User: A tryptophan in a loop of the target, a bacterial DUF488 domain-containing protein, meets the second helix of this 89-residue minibinder. What surrounds it?

Target sequence: MKTSYYFSNRIREHGLNLVAVSNSYPRHLPWLKEARQYRKLCPGWSLVKGYKKHNISWPNYLEIYHEDILDKLDPETVYSDLGDNAIILCWEKPGKLCHRRLIADWLYDHLRIRVNEL

Starting binder: NLKALKKAFKKLKNRAKKDFGVDDEDYESEDGQELFMLLYNIEDLLEEAEADDDDEAYEDLKLAVMSLRELIEEMEAGSDEDADKKKNN

The predicted pose of the binder on its target:
Amino acid sequence: MKTSYYFSNRIREHGLNLVAVSNSYPRHLPWLKEARQYRKLCPGWSLVKGYKKHNISWPNYLEIYHEDILDKLDPETVYSDLGDNAIILCWEKPGKLCHRRLIADWLYDHLRIRVNEL
Amino acid sequence: NLKALKKAFKKLKNRAKKDFGVDDEDYESEDGQELFMLLYNIEDLLEEAEADDDDEAYEDLKLAVMSLRELIEEMEAGSDEDADKKKNN
């Protein structure tokens, strides 16, 4: 299992298990036409918009994402739903603050599964 | 080059603002949320391409601007169909 972002050149081959964990994704990109969305991990639109408009700090985003999403989910069920070959995708370039890395840390903390950035 | 791509992005941003608005209610649909996120992430990619002379950021920016153009064109085509249906009835 890996994390990446929608514009990566490493996710463009066919037959990959691409899983969008954002409410929207750039669906006109050819490699994303067969991507599936896993809505249980998608942050609420108010949270995303509030962070992008600078009304919510990153520490507050992290706290809210844990409270609203991760704390309510069973890590083993989520891992099974994704599959161990999944590439979990969101919008932000590697090195930017993104909930995909919060998911990766959460899977490690509970299941000891290392989910590296691709 | 980056200057030309920045100019193309500004034209697309103005086109989207004119045709769809860019307030909070316009972003509630899936198309509206995609539009918001493309606009935001293109701004972010543009800053990186300008700041650190990053060829990878530039290539990603080109694809993001292409995706924005295709989304806007699809949304405009949908609006034309709705207008045509309204005229017919």

Advisor: That is target Trp91, contacted by binder Glu34, Met37, Leu38 and Asn41. Helix 2 also lies against target Trp45 and Lys52, and its acidic side chains pair with target Arg27, Lys93 and Lys96. Helix 3 covers target Phe7, His28 and Trp31. All structures here are computed, and every effect on binding is an estimate that no experiment has checked.

User: With that design as the baseline, how does the binder fare in a trial of p.Asp31Phe + p.Leu38Phe + p.Asp44Glu?

Advisor: It ranks about the same, so the baseline stays. Phe38 keeps target Trp91 and reaches Pro26, but Phe31 gives up the salt bridge to target Arg27. Glu44 switches from target Lys96 to Lys52 and approaches the like-charged target Glu92. Gains and losses may cancel.

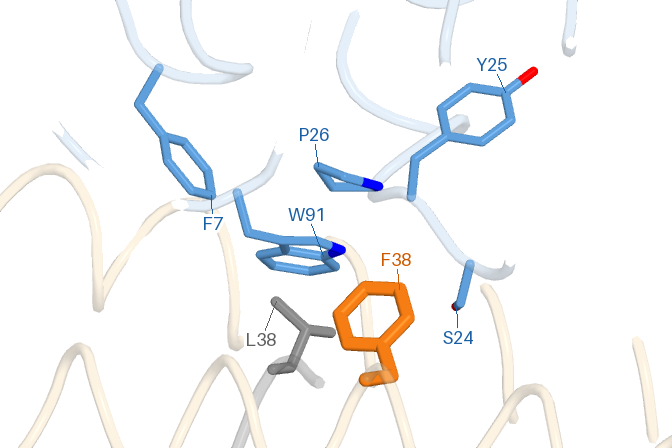
Binder p.Leu38Phe is shown near target Pro26 and Trp91, with the old side chain gray, the new one orange and target residues blue. Dashes in these pictures mark polar contacts in a single prediction; some don't hold up in repeat predictions, and the text doesn't count them.

User: What about p.Tyr40Thr alone?

Advisor: It is predicted to be tolerated, with no gain to carry forward. Threonine rests against target Lys52 as tyrosine does, suggesting that this helix 2 position can do without a ring.

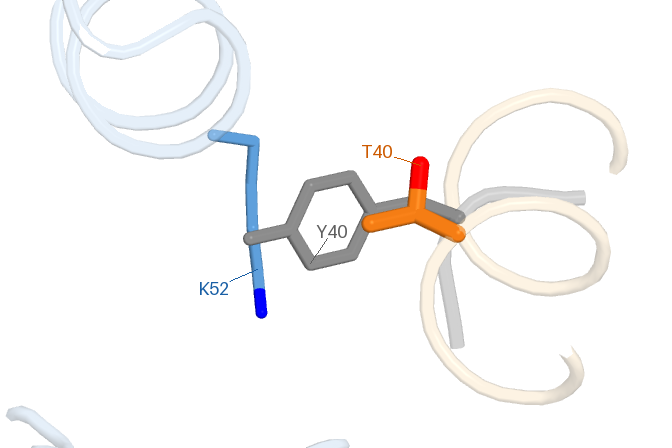
Binder p.Tyr40Thr appears beside target Lys52.

User: And p.Leu63Glu + p.Ala64Ile + p.Glu70Asn in helix 3?

Advisor: This trial scores below the baseline. Glu63 adds a salt bridge to target Arg12, Ile64 reaches target Leu29, and Asn70 stays on target His28. However, binder Asp60 loses target Tyr5 and Phe7, and binder Glu34 loses target Trp91. The local gains may come at the expense of the wider fit.

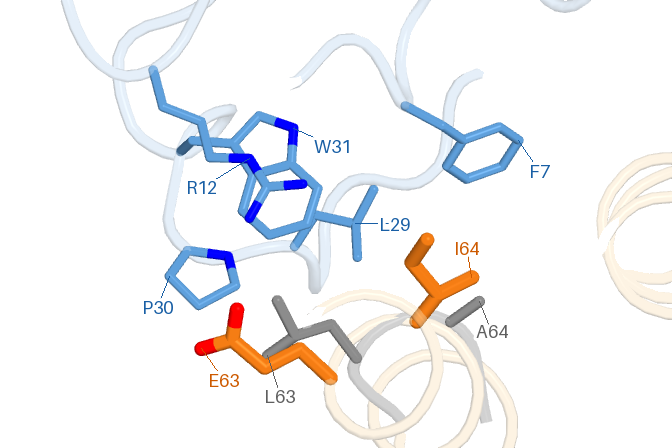
Binder p.Leu63Glu + p.Ala64Ile is shown with target Phe7, Arg12, Leu29 and Trp31, the old binder overlaid on the new pose.

User: What happens with p.Glu30Tyr + p.Tyr40Asp + p.Ser67Leu?

Advisor: It ranks far worse, and no reliable bound arrangement emerges. In the baseline, Tyr40 lies against target Lys52, Glu30 grazes target Ser24, and Ser67 skims target Pro26, His28 and Leu29. Larger residues at 30 and 67 might crowd that loop, but there are no new contacts to judge from.

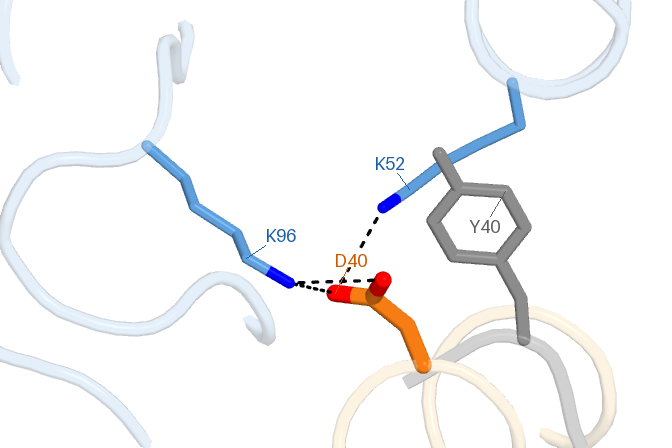
Binder p.Tyr40Asp is drawn with target Lys52 and Lys96.

User: How does p.Asp60Ala do?

Advisor: It is predicted to boost binding and becomes the baseline. Asp60, in helix 3, hydrogen-bonds to target Tyr5 and sits against Phe7. Alanine only brushes them, while binder Leu63 gains contact with target Leu29. Shielding a carboxylate from water beside an aromatic ring plausibly costs more than the hydrogen bond repays.

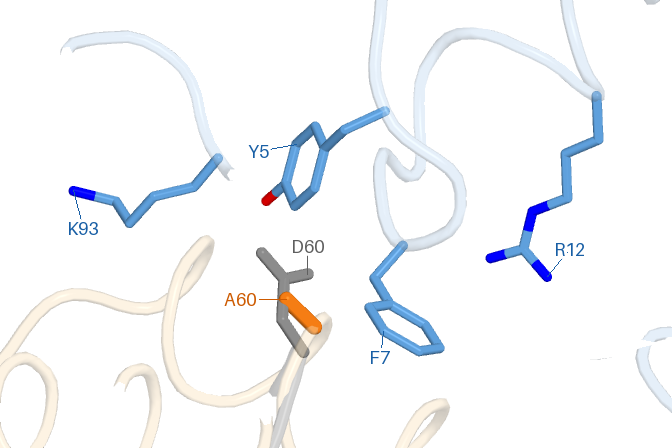
Binder p.Asp60Ala appears among target Tyr5, Phe7, Arg12 and Lys93.

User: With Ala60 in place, what does p.Asn41Thr do?

Advisor: The ranking hardly moves, and Asn41 stays. Threonine trades target Trp91 for Phe7, while binder Phe36 picks up target Lys49. One aromatic neighbor may serve about as well as the other.

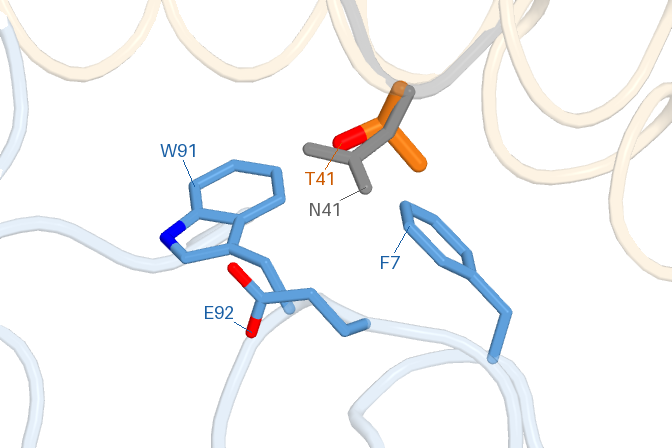
Binder p.Asn41Thr is shown with target Phe7, Trp91 and Glu92.

User: What about p.Glu28Gly + p.Ala64Val + p.Leu71Pro?

Advisor: That is predicted to be severely damaging, and the binder cannot be placed with confidence. Glycine removes the loop carboxylate that pairs with target Lys49, valine adds bulk at target Phe7, and proline replaces a leucine lying on target His28. Proline may also distort helix 3, though the trial isolates no cause.

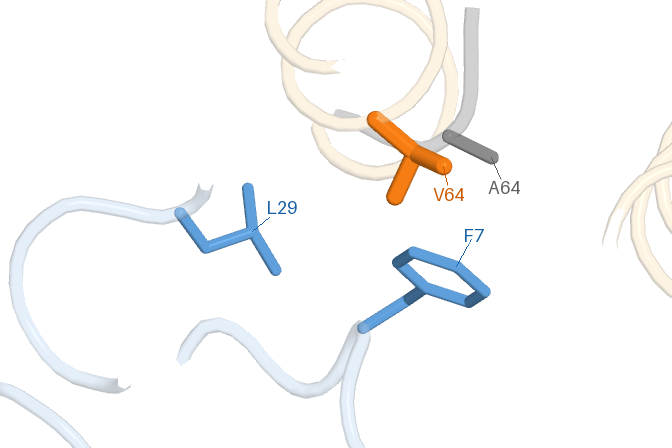
Binder p.Ala64Val is overlaid on the earlier design's pose near target Phe7 and Leu29.

User: And p.Asp44Met?

Advisor: It scores level with the baseline and is not kept. The salt bridge to target Lys96 dwindles to a glancing contact, and binder Glu48 loses packing against target Lys93. Asp44's bridge seems dispensable, perhaps because Glu48 also pairs with that Lys96.

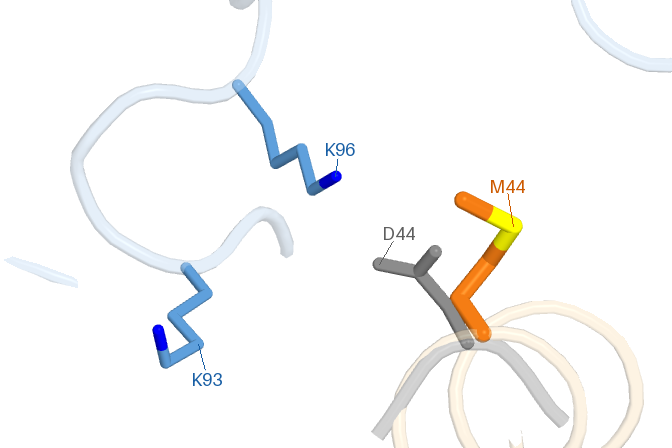
Binder p.Asp44Met appears beside target Lys93 and Lys96.

User: How does p.Gln33Lys compare?

Advisor: The substitution is predicted to be neutral, so Gln33 remains. Lysine preserves the packing on target Trp45, probably through its methylene groups, and adds a backbone hydrogen bond with target Ser24 that brings no evident benefit.

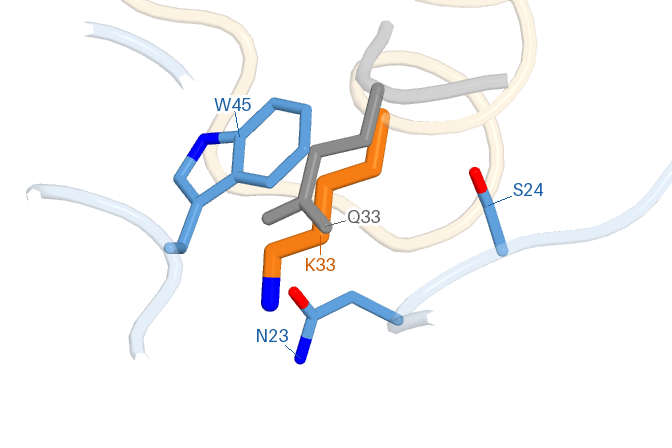
Binder p.Gln33Lys is drawn with target Asn23, Ser24 and Trp45.

User: What if it comes within p.Asp24Glu + p.Gln33Lys + p.Glu34Ala?

Advisor: The set is predicted to be tolerated, leaving the baseline unchanged. Ala34 loses target Tyr25 and the Arg27 salt bridge, but keeps Trp91 and makes a backbone hydrogen bond with Ser24. Lys33 stays on target Trp45, and Glu24 loses a faint contact with target Lys53. A new hydrogen bond from binder Asn41 to target Lys52 may help compensate.

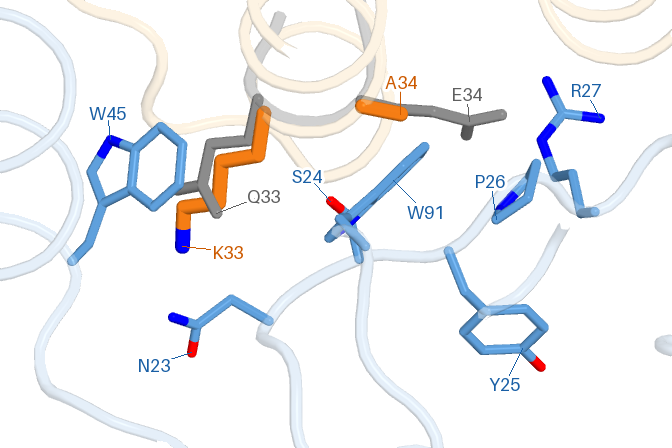
Binder p.Gln33Lys + p.Glu34Ala is shown with target Ser24, Tyr25, Arg27, Trp45 and Trp91.

User: What comes of p.Leu45Val + p.Met66Ala + p.Glu70Gly?

Advisor: It is inferior by the score. Val45 merely grazes target Phe7, Ala66 loses a light touch on target Leu29, and Gly70 replaces packing on target His28 with a backbone hydrogen bond. Binder Glu48 also loses its bridge to target Lys96. Smaller side chains and a helix-loosening glycine could both contribute.

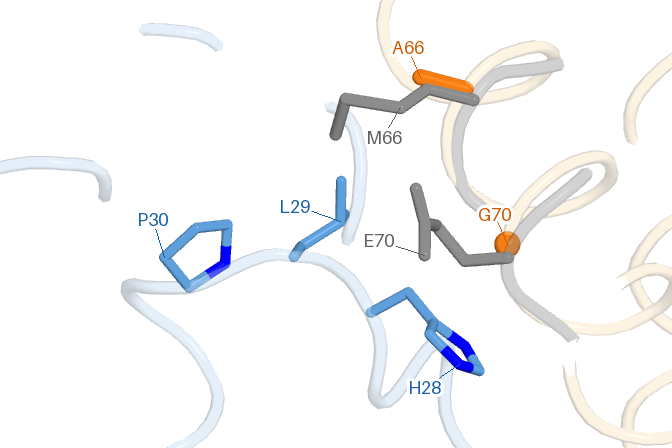
Binder p.Met66Ala + p.Glu70Gly appears near target His28, Leu29 and Pro30.

User: And p.Glu34Thr + p.Met37Phe + p.Ala60Met?

Advisor: This trial roughly ties the baseline and is set aside. Thr34 keeps only target Trp91, whereas Phe37 retains target Trp45, Val48 and Trp91 and adds Lys52. Met60 reaches target Phe7, Asn9 and Trp31. Added packing may offset the lost salt bridge to target Arg27.

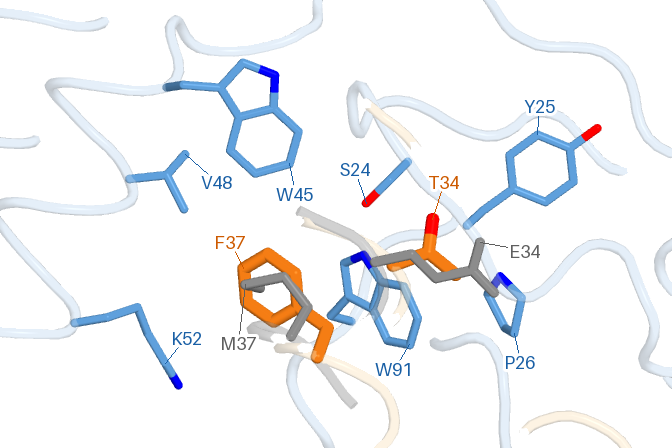
Binder p.Glu34Thr + p.Met37Phe is drawn with target Tyr25, Trp45, Val48, Lys52 and Trp91.

User: How about p.Tyr27Ile + p.Glu48Gln + p.Ala64Trp?

Advisor: It is predicted to diminish binding greatly. In the binder loop, Ile27 loses the backbone hydrogen bond and most of the packing with target Trp45. Neutral Gln48 exchanges salt bridges to target Lys93 and Lys96 for a hydrogen bond to Lys93. Trp64 spans target Phe7 and Trp91, possibly displacing binder Asn41, which loses that tryptophan.

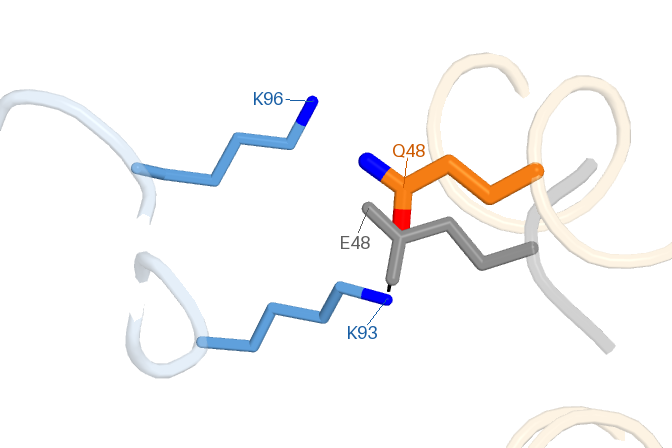
Binder p.Glu48Gln is shown beside target Lys93 and Lys96.

User: What does p.Ala64Pro do by itself?

Advisor: It ranks worse. Proline still lies against target Phe7, but neighboring binder Leu63 loses target Leu29. Because proline lacks the amide hydrogen that helical bonding needs, strain in helix 3 is a reasonable inference.

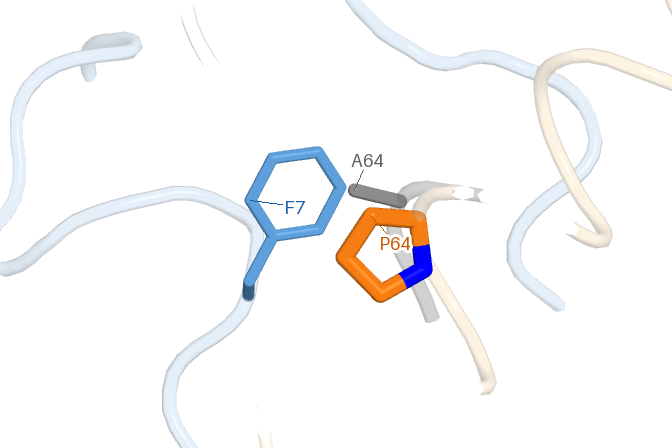
Binder p.Ala64Pro appears with target Phe7.

User: And p.Glu28Val + p.Tyr40Phe + p.Glu56Ala?

Advisor: Together they are predicted to be damaging. Phe40 keeps target Lys52, but Val28 forfeits the salt bridge to target Lys49, and Ala56 no longer skims target Asn9 and Arg10. Binder Glu48 loses its bridge to target Lys96 too. Removing acids may suit this basic surface poorly.

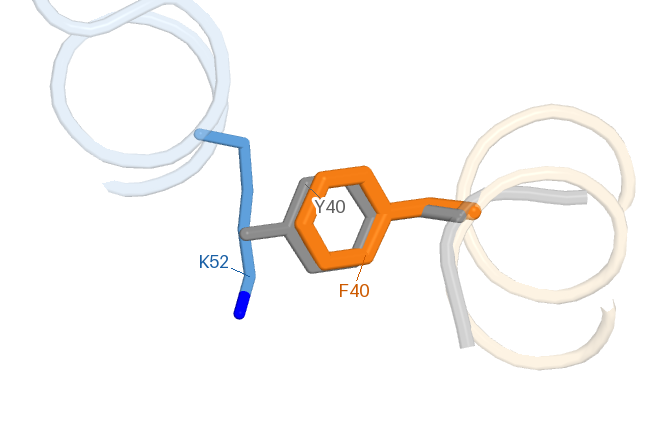
Binder p.Tyr40Phe is drawn beside target Lys52.

User: What about p.Glu30Gln + p.Leu45Phe + p.Glu48Asp?

Advisor: This trial is superior by the score, and all three substitutions join Ala60 in the baseline. Gln30 hydrogen-bonds to the backbone of target Asn23, where glutamate has no lasting contact. Phe45 settles against target Tyr5 and Phe7, whereas leucine only brushes Phe7 and Lys93. Asp48 preserves the salt bridges to target Lys93 and Lys96, and binder Glu56 gains a hydrogen bond to target Tyr5. Aromatic packing with charge pairing intact could explain the gain, but no substitution can take sole credit.

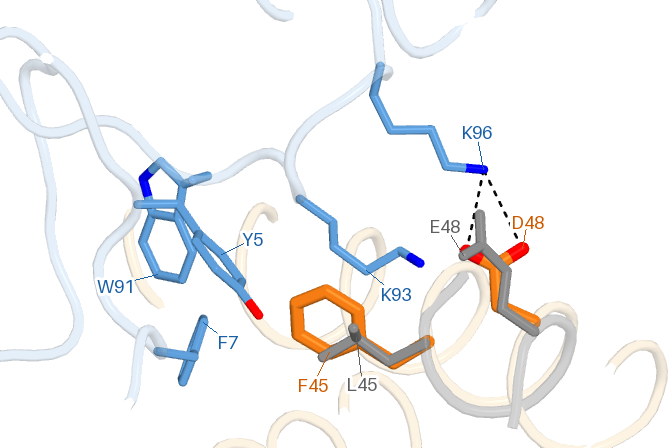
Binder p.Leu45Phe + p.Glu48Asp is shown with target Tyr5, Phe7, Trp91, Lys93 and Lys96.

User: From there, how does p.Tyr40His + p.Asn41Asp + p.Asp44Glu fare?

Advisor: It scores below the new baseline. His40 holds target Lys52, but Asp41 retains little contact with target Trp91, and neither Glu44 nor binder Asp48 bridges to target Lys96. Since neutral threonine is tolerated at 41, a charge beside the aromatic rings may be part of the cost.

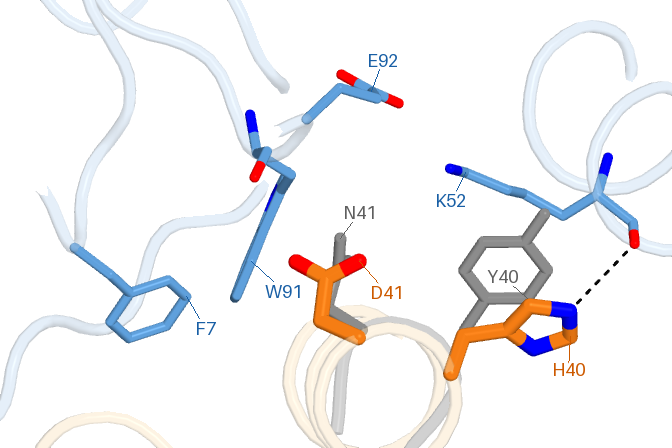
Binder p.Tyr40His + p.Asn41Asp appears among target Phe7, Lys52, Trp91 and Glu92.

User: What happens with p.Gln33Ala + p.Phe36Gln + p.Glu74Ala?

Advisor: It ranks far worse, with no dependable model of the complex. In the baseline, Gln33 and Phe36 lie on target Trp45, with Phe36 also covering target Lys49, Lys52 and Lys53. Glu74 bridges to target Arg27 and hydrogen-bonds to His28. Stripping contacts from both helices at once may be too much.

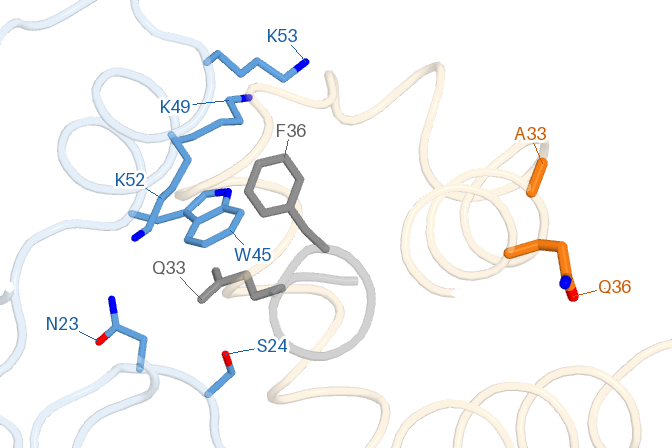
Binder p.Gln33Ala + p.Phe36Gln is overlaid on the earlier design's pose near target Trp45, Lys49, Lys52 and Lys53.

User: And p.Asp44Phe + p.Leu71Val + p.Glu74Tyr?

Advisor: The combination is predicted to diminish binding. Phe44 loses target Lys96, and Val71 scarcely reaches target His28. Tyr74 rests on that histidine but gives up the hydrogen bond to it and the salt bridge to target Arg27. As methionine is tolerated at 44, the helix 3 losses may matter more.

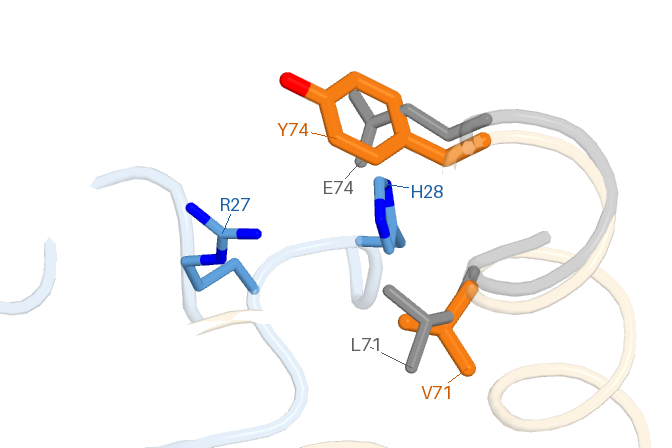
Binder p.Leu71Val + p.Glu74Tyr is drawn with target Arg27 and His28.

User: Which design is best overall?

Advisor: The one carrying p.Glu30Gln + p.Leu45Phe + p.Glu48Asp + p.Asp60Ala. It ranks far better than the start, and its interface is predicted with confidence.

Final binder: NLKALKKAFKKLKNRAKKDFGVDDEDYESQDGQELFMLLYNIEDFLEDAEADDDDEAYEALKLAVMSLRELIEEMEAGSDEDADKKKNN

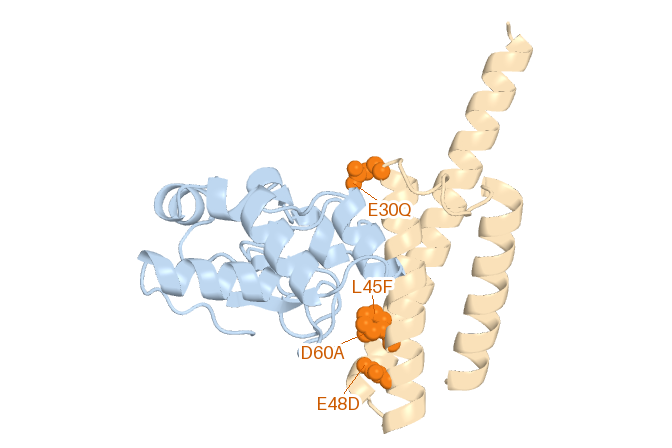
The final complex shows the target in pale blue and the binder in pale orange, with side chains that differ from the start as orange spheres.

User: What does this target want from a binder?

Advisor: The predictions favor nonpolar packing on its aromatic residues, bordered by acids for its lysines and arginine. Binder Phe36, Met37 and Leu38 cover the surface around target Trp45 and Trp91. Near target Tyr5 and Phe7, the favored binder has an aromatic residue at 45, an uncharged one at 60 and alanine at 64. Only the gain from Ala60 is isolated; Phe45 arrives together with Asp48 and the hydrogen-bonding Gln30.

Around the edge, the predictions favor acids at binder 28, 48 and 74, facing target Lys49, the Lys93 and Lys96 pair, and Arg27 respectively. They also favor keeping binder Tyr27 by target Trp45, and binder Glu70 and Leu71 on target His28, although this edge evidence all comes from combined substitutions. Binder positions 33, 40, 41 and 44 each tolerate a single substitution, and the charge at 34 appears replaceable.

The models argue against proline in helix 3 and aspartate at 60. Less certainly, they also disfavor extra bulk at 64, a charge at 41, and giving up the ring at 36.